Interviewer: This site on RuvA, a subunit of the Holliday junction branch migration complex from Bacteroidota, sets greasy side chains among charged ones and exposed backbone. How does an 88-residue minibinder cover the former while satisfying the rest?

The target is MISYLKGNVAACSATQIILEVNGIGYSLQISLNTYSAVQQLRECQLHTYLHITGGNQSPLMVYLFGFYEEAERDMFIHLLSITGVGANTVRLILSDLKPEEVQQAILSDNVGRFERIKGIGPKTAQRIILELKDKMAKTIISSKSDTITHNNIENEALNALILLGFNKTTAGAALQKALKQTGGELTVEALIKQSLRNL

The starting binder is GSYLARRRREAEELLNQLIDLFVEQYVRARDARVNLFSGREGRIFVRFISEFRALHRAIRAAIRSGNYDDLEDLRREYDRMARFYRAQ

Predicted structure:
Amino acid sequence: MISYLKGNVAACSATQIILEVNGIGYSLQISLNTYSAVQQLRECQLHTYLHITGGNQSPLMVYLFGFYEEAERDMFIHLLSITGVGANTVRLILSDLKPEEVQQAILSDNVGRFERIKGIGPKTAQRIILELKDKMAKTIISSKSDTITHNNIENEALNALILLGFNKTTAGAALQKALKQTGGELTVEALIKQSLRNL
Amino acid sequence: GSYLARRRREAEELLNQLIDLFVEQYVRARDARVNLFSGREGRIFVRFISEFRALHRAIRAAIRSGNYDDLEDLRREYDRMARFYRAQ
């Protein structure tokens, strides 16, 4: 369909951007994370997703969503596939959580993290986790951010161990032992290596 | 004695080599921003994960049991994996 758009930023707000491409102004709905990445730019390229709803006894509605990172678009599509989760709710999730944080919340069974999002109750939060856990365990998500916090390093290492097929309890114990052995991790790579030696 | 201790050390070194290969391939996939749900690079990495799981399990089983009869076969599998995935 439409895979990406590259053009001049004609207007930008926290929820919407208008990209002018060859004289055509495209209105794209965006998350706060994408807004933060593009708000100072005069020109950008966004990955897109065309969302079409209605058409049976209601007006056909067409929405175009824009994403600075491909990982964010891919997470949007995964979340949108869940029964009871609409496009606006997914935009709110991705406004509050980066893609890697969504993955971490799913893998750690953090129901409460999703309940903080407007429109997500306990049943929907549990469904998100249940339906996506296997997919998230097989996903490597990278961020363009140069800043890595201590929690992100530990969570990435844990996610790598779960990807390799270790259960959360076993992987978590190996990771905690590795943290003591390294005197505090220096890199995700070193922490993964030491954790695997403990397994 | 010393025979079984040597075979254990050889198996542990092979396990360390396999772990190093995983870290190497993980960093490549992360830095290249590989999407596991789509694309050729994603499918290659998923295949690597599957083969890693099988070999890691087999080496660990040999160490736990003290049965090193298959150790040379496990090393040949490691060598094949390292050659193939480093070439990707």

Designer: We can compare variants, each built on the best design so far. All structures and outcomes here are computed predictions, untested by experiment.

Interviewer: What happens with Ile49Phe and His56Leu, in the binder's second helix?

Designer: Ile49 rests on the target's Leu163 and Leu164, and His56 on its Phe166. The pair is predicted to bind worse and is dropped. Phe49 reaches target Ile140 but leaves Leu164, binder Phe45 loses Ile140, and Leu56 only grazes Phe166. The larger ring may crowd its neighbours, but either mutation could be responsible.

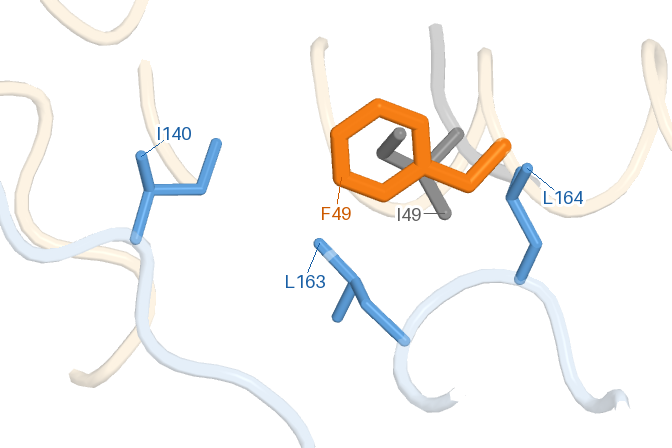
Ile49Phe beside target Ile140, Leu163 and Leu164, with the old side chain gray, the new one orange and target residues blue. These views use one predicted model apiece and draw its polar contacts as dashes; the description keeps to bonds found in a majority of the models.

Interviewer: And Arg57Asp, in the same helix?

Designer: Arg57 has no lasting contact with the target. The mutation is predicted to stabilize the complex and is carried forward. Asp57 makes no steady contact either, but binder Arg53 gains a hydrogen bond to the target's Gly165 backbone and contact with Phe166, while some packing against target Thr139 and Leu164 goes. Perhaps aspartate, one turn away, helps orient Arg53.

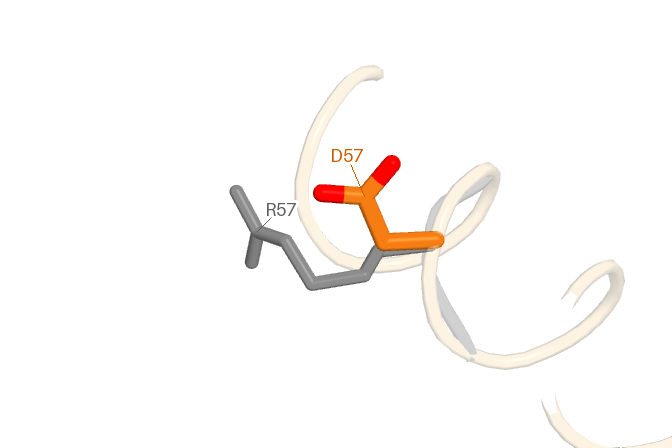
Arg57Asp, with no target residue near enough to draw.

Interviewer: What about Ile19Trp with Val34Asp?

Designer: Ile19, in the first helix, lies against the target's Lys193, Leu196 and Arg197; Val34, in a loop, has no steady partner. This variant is predicted to bind far worse, so neither stays. It cannot be placed reliably on the target. Tryptophan may be too bulky, though the aspartate could contribute.

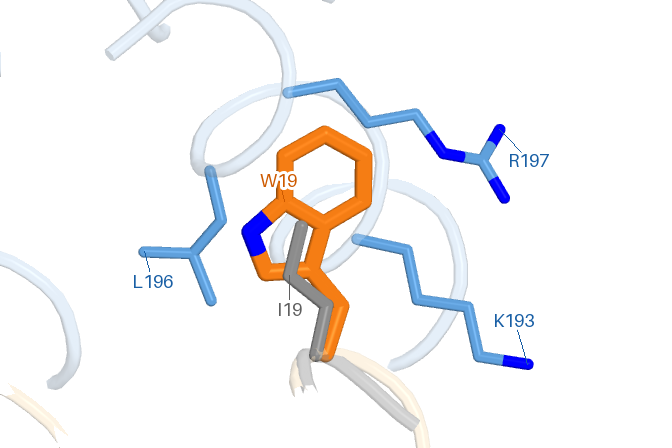
Ile19Trp overlaid on the earlier pose, with target Lys193, Leu196 and Arg197.

Interviewer: How does Asn16Glu fare?

Designer: Asn16, in the first helix, hydrogen bonds to target Arg197. Predicted binding is about the same, and asparagine stays. Glu16 forms salt bridges with target Lys193 and Arg197, but these may only repay the cost of taking the charges out of water.

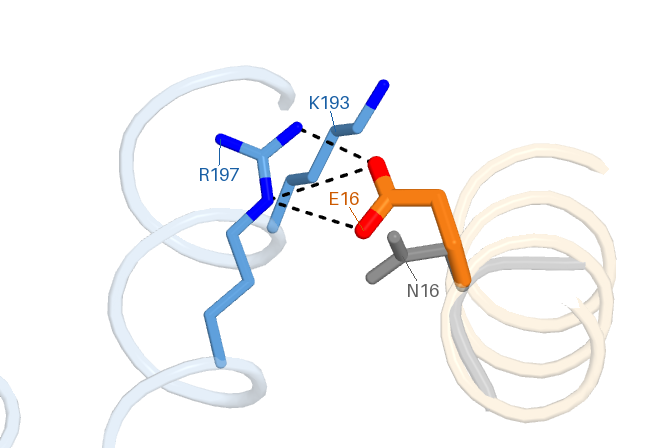
Asn16Glu with target Lys193 and Arg197.

Interviewer: What does Ile49Gln do?

Designer: It replaces the isoleucine lying on target Leu163 and Leu164. It is predicted to destabilize the complex and is set aside. Gln49 keeps only Leu164, although the binder's loop gains contacts elsewhere. A polar amide probably suits these leucines less than a branched hydrocarbon does.

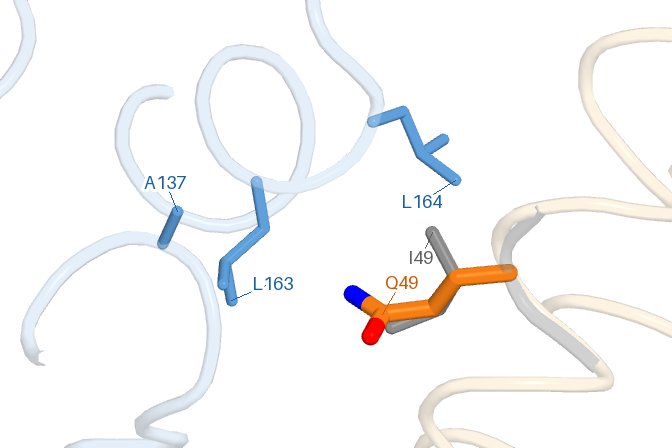
Ile49Gln with target Ala137, Leu163 and Leu164.

Interviewer: And Asp20Ala, in the first helix?

Designer: Asp20 forms a salt bridge with target Lys193. The alanine variant is predicted to bind worse, so aspartate remains. Ala20 has no lasting partner, which suggests that this charge pair is useful.

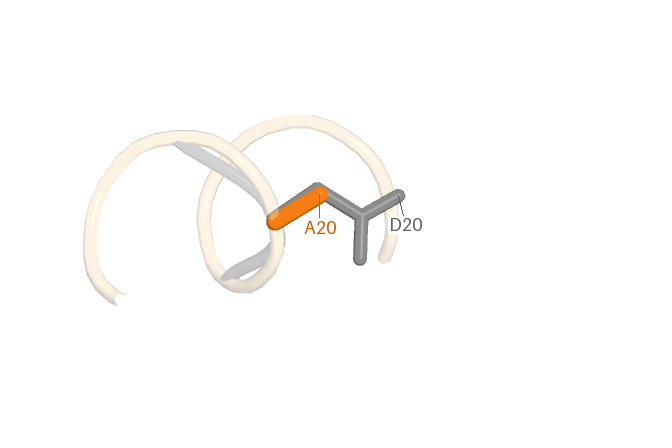
Asp20Ala, with no target residue close enough to show.

Interviewer: What comes of Arg33Lys together with Arg60Val?

Designer: In the best design so far, loop residue Arg33 has no steady target contact. Arg60, in the second helix, hydrogen bonds to the backbone of target Leu196 and Arg197 and leans on Leu199. Predicted binding is essentially unchanged, and neither is kept. Lys33 stays unengaged, and Val60 just brushes Leu199. Arginine's hydrogen bonds here seem to bring little net benefit.

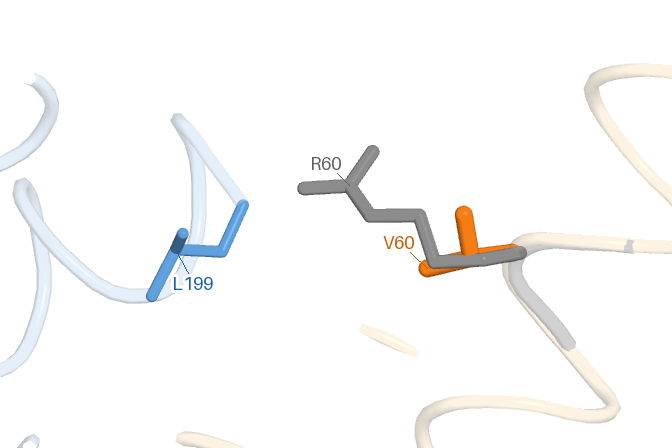
Arg60Val with target Leu199.

Interviewer: How about Tyr26Asn?

Designer: Tyr26, in the first helix, hydrogen bonds to target Glu156 and nestles against it, Ala160 and Ile192. The mutation is predicted to destabilize the complex greatly and is discarded. Asn26 merely skims target Ile140, Leu163 and Ile192. It appears too short to replace either the ring's packing or the hydroxyl's bond.

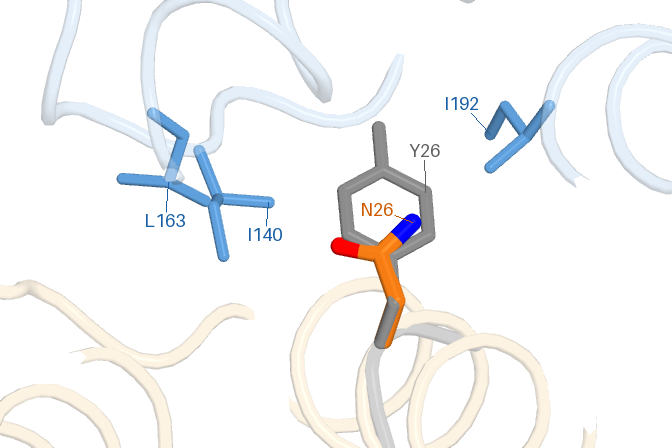
Tyr26Asn with target Ile140, Leu163 and Ile192.

Interviewer: What happens with Arg53Lys?

Designer: Arg53, in the second helix, hydrogen bonds to the backbone of target Leu164 and Gly165 and lies against Phe166. Lysine is predicted to bind worse and is not kept. It retains Phe166 but loses the hydrogen bonds, so charge alone seems no substitute for arginine's broad array of donors.

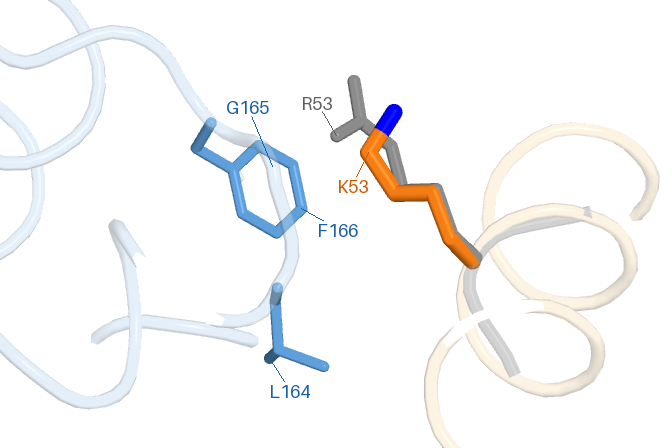
Arg53Lys with target Leu164, Gly165 and Phe166.

Interviewer: And Arg53Ile?

Designer: This trial starts from the same arginine, held against the target's backbone and Phe166. The variant is predicted to bind far worse and is dropped. No dependable arrangement of the complex emerges, so I can only infer that losing reach, charge and donors together is costly.

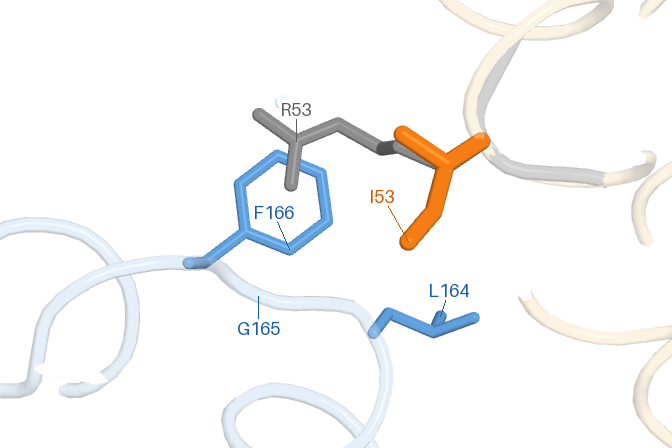
Arg53Ile overlaid on the earlier pose, with target Leu164, Gly165 and Phe166.

Interviewer: What about Arg53Gln?

Designer: Again the arginine spans target Leu164 to Phe166. Glutamine is predicted to destabilize the complex severely, so arginine stays. Gln53 touches Leu164 and bonds to its backbone but misses Gly165 and Phe166. Binder Phe52 and His56 also lose target Leu196 and Leu199, respectively. A shorter, neutral donor may fail to hold this helix in place.

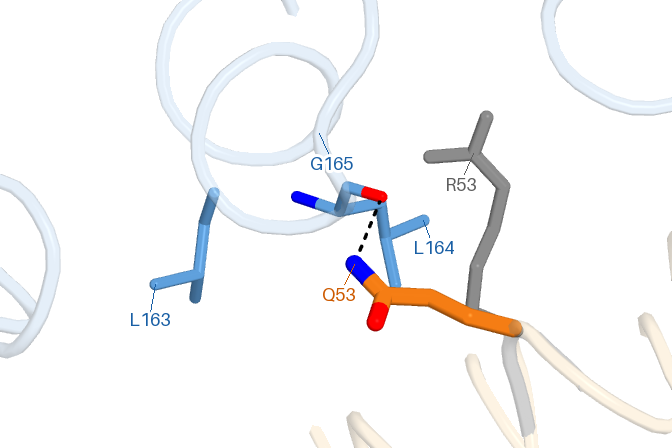
Arg53Gln with target Leu163, Leu164 and Gly165.

Interviewer: How do Arg60Gln and Asp79Glu fare together?

Designer: Arg60 bonds to the backbone of target Leu196 and Arg197 and touches Leu199; Asp79, in the third helix, has no steady target contact. The pair is predicted to bind better, and both are carried forward. Gln60 keeps the Arg197 bond and Leu199 contact, binder Arg64 gains a hydrogen bond to the Leu199 backbone, and Glu79 remains unengaged. Glutamine may make room for Arg64, but neither mutation can be credited alone.

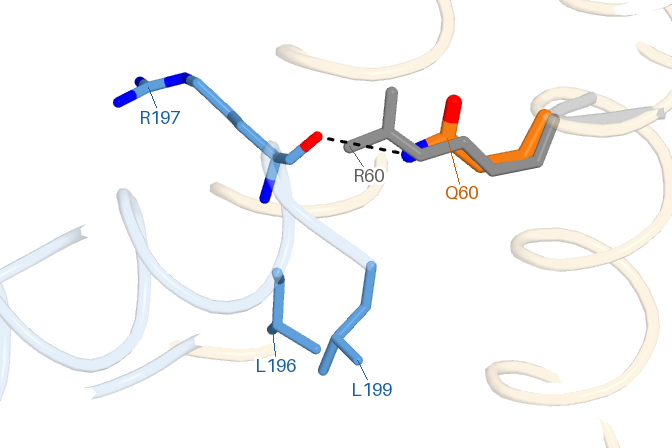
Arg60Gln with target Leu196, Arg197 and Leu199.

Interviewer: What does Phe22Ile do, in the first helix?

Designer: Phe22 sits among the target's Leu164, Ile192 and Leu196. With isoleucine the design is predicted to bind worse, so the ring stays. Ile22 reaches only Leu164, probably being too small to span this patch.

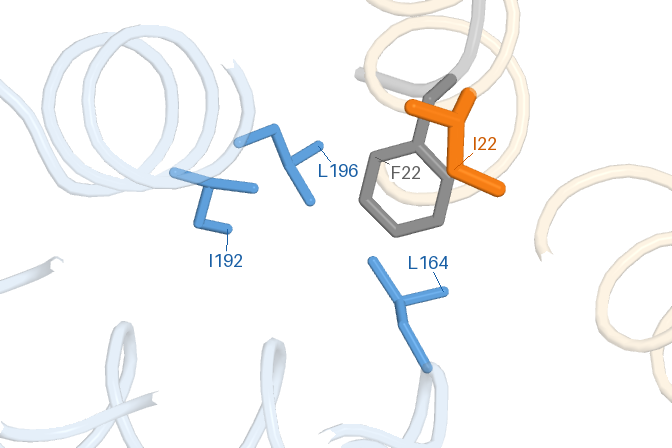
Phe22Ile with target Leu164, Ile192 and Leu196.

Interviewer: And Phe22Leu?

Designer: It replaces the same ring in the same hydrophobic patch. It is predicted to destabilize the complex greatly and is rejected. Leu22 keeps target Leu164 and Leu196 but loses Ile192. Binder Ile49 loses target Leu163, and binder Gln60 comes away from target Arg197 and Leu199. Both replacements seem to underfill the space, and these wider shifts may explain leucine's larger penalty.

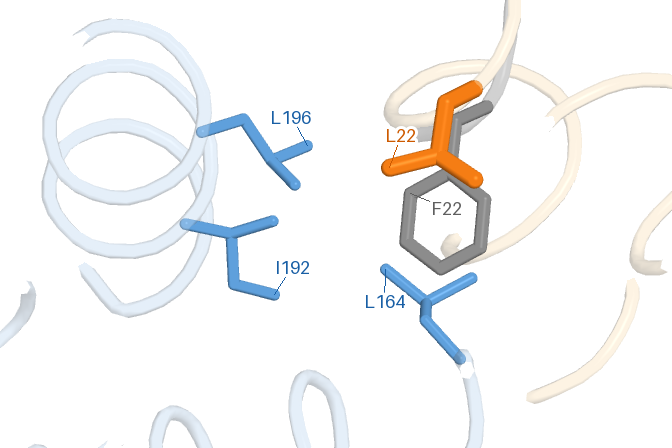
Phe22Leu with target Leu164, Ile192 and Leu196.

Interviewer: What about Leu36Ala, in the binder's loop?

Designer: Leu36 touches target Lys138. Predicted binding hardly changes, and leucine is retained. Ala36 only grazes target Lys138 and Thr139, and binder Phe37 loses target Lys135, suggesting that these contacts contribute little.

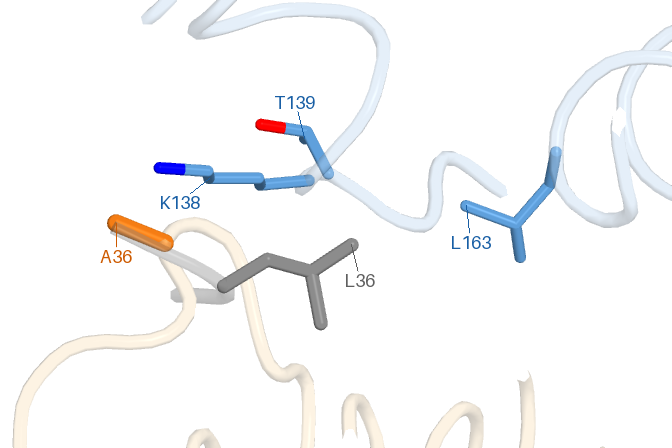
Leu36Ala with target Lys138, Thr139 and Leu163.

Interviewer: How does Val23Tyr fare?

Designer: Val23, in the first helix, meets target Glu189 and Lys193. Tyrosine is predicted to stabilize the complex and is kept. It holds both contacts and adds target Ile192. Binder Phe45 gains target Leu163, and binder Gln60 bonds to the target's Leu196 backbone, while binder Val27 and Arg30 let go of Glu189. The ring probably covers more hydrophobic surface, outweighing Arg30's lost salt bridge.

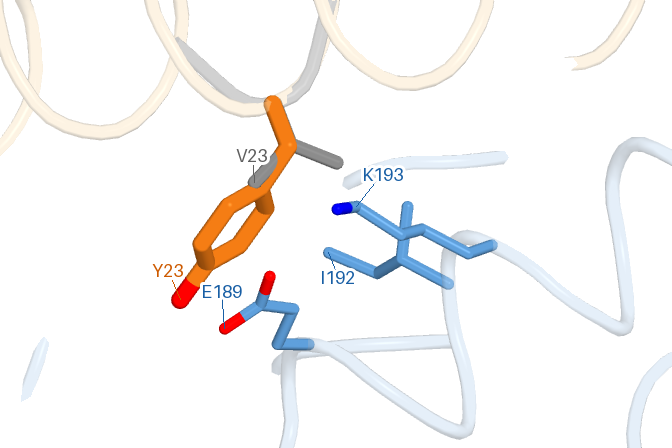
Val23Tyr with target Glu189, Ile192 and Lys193.

Interviewer: Which design is best overall?

Designer: The one carrying Val23Tyr, Arg57Asp, Arg60Gln and Asp79Glu, which is predicted to bind far better than the start.

Its sequence is GSYLARRRREAEELLNQLIDLFYEQYVRARDARVNLFSGREGRIFVRFISEFRALHDAIQAAIRSGNYDDLEDLRREYERMARFYRAQ

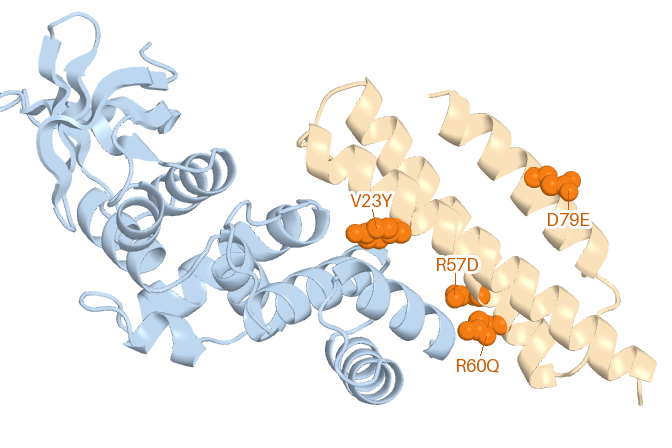
The whole final complex, with the target pale blue, the binder pale orange and side chains that differ from the start as orange spheres.

Interviewer: So what does this target want from a binder?

Designer: The predictions favor aromatic rings on the binder's first helix: Phe22 across the target's Leu164, Ile192 and Leu196, Tyr23 reaching Ile192, and Tyr26 bonding to target Glu156. They favor binder Asp20 opposite target Lys193, and isoleucine at binder position 49 and, less certainly, 19. On the second helix, they favor Arg53 bonding to the target's backbone, with Asp57 nearby, and Gln60 as tried alongside the third helix's Glu79.

They argue against shrinking the rings at binder positions 22 and 26, removing the charge at 20, putting a polar amide at 49 or replacing Arg53. Extra salt bridges from position 16 bring no clear predicted gain, and loop position 36 tolerates a smaller side chain.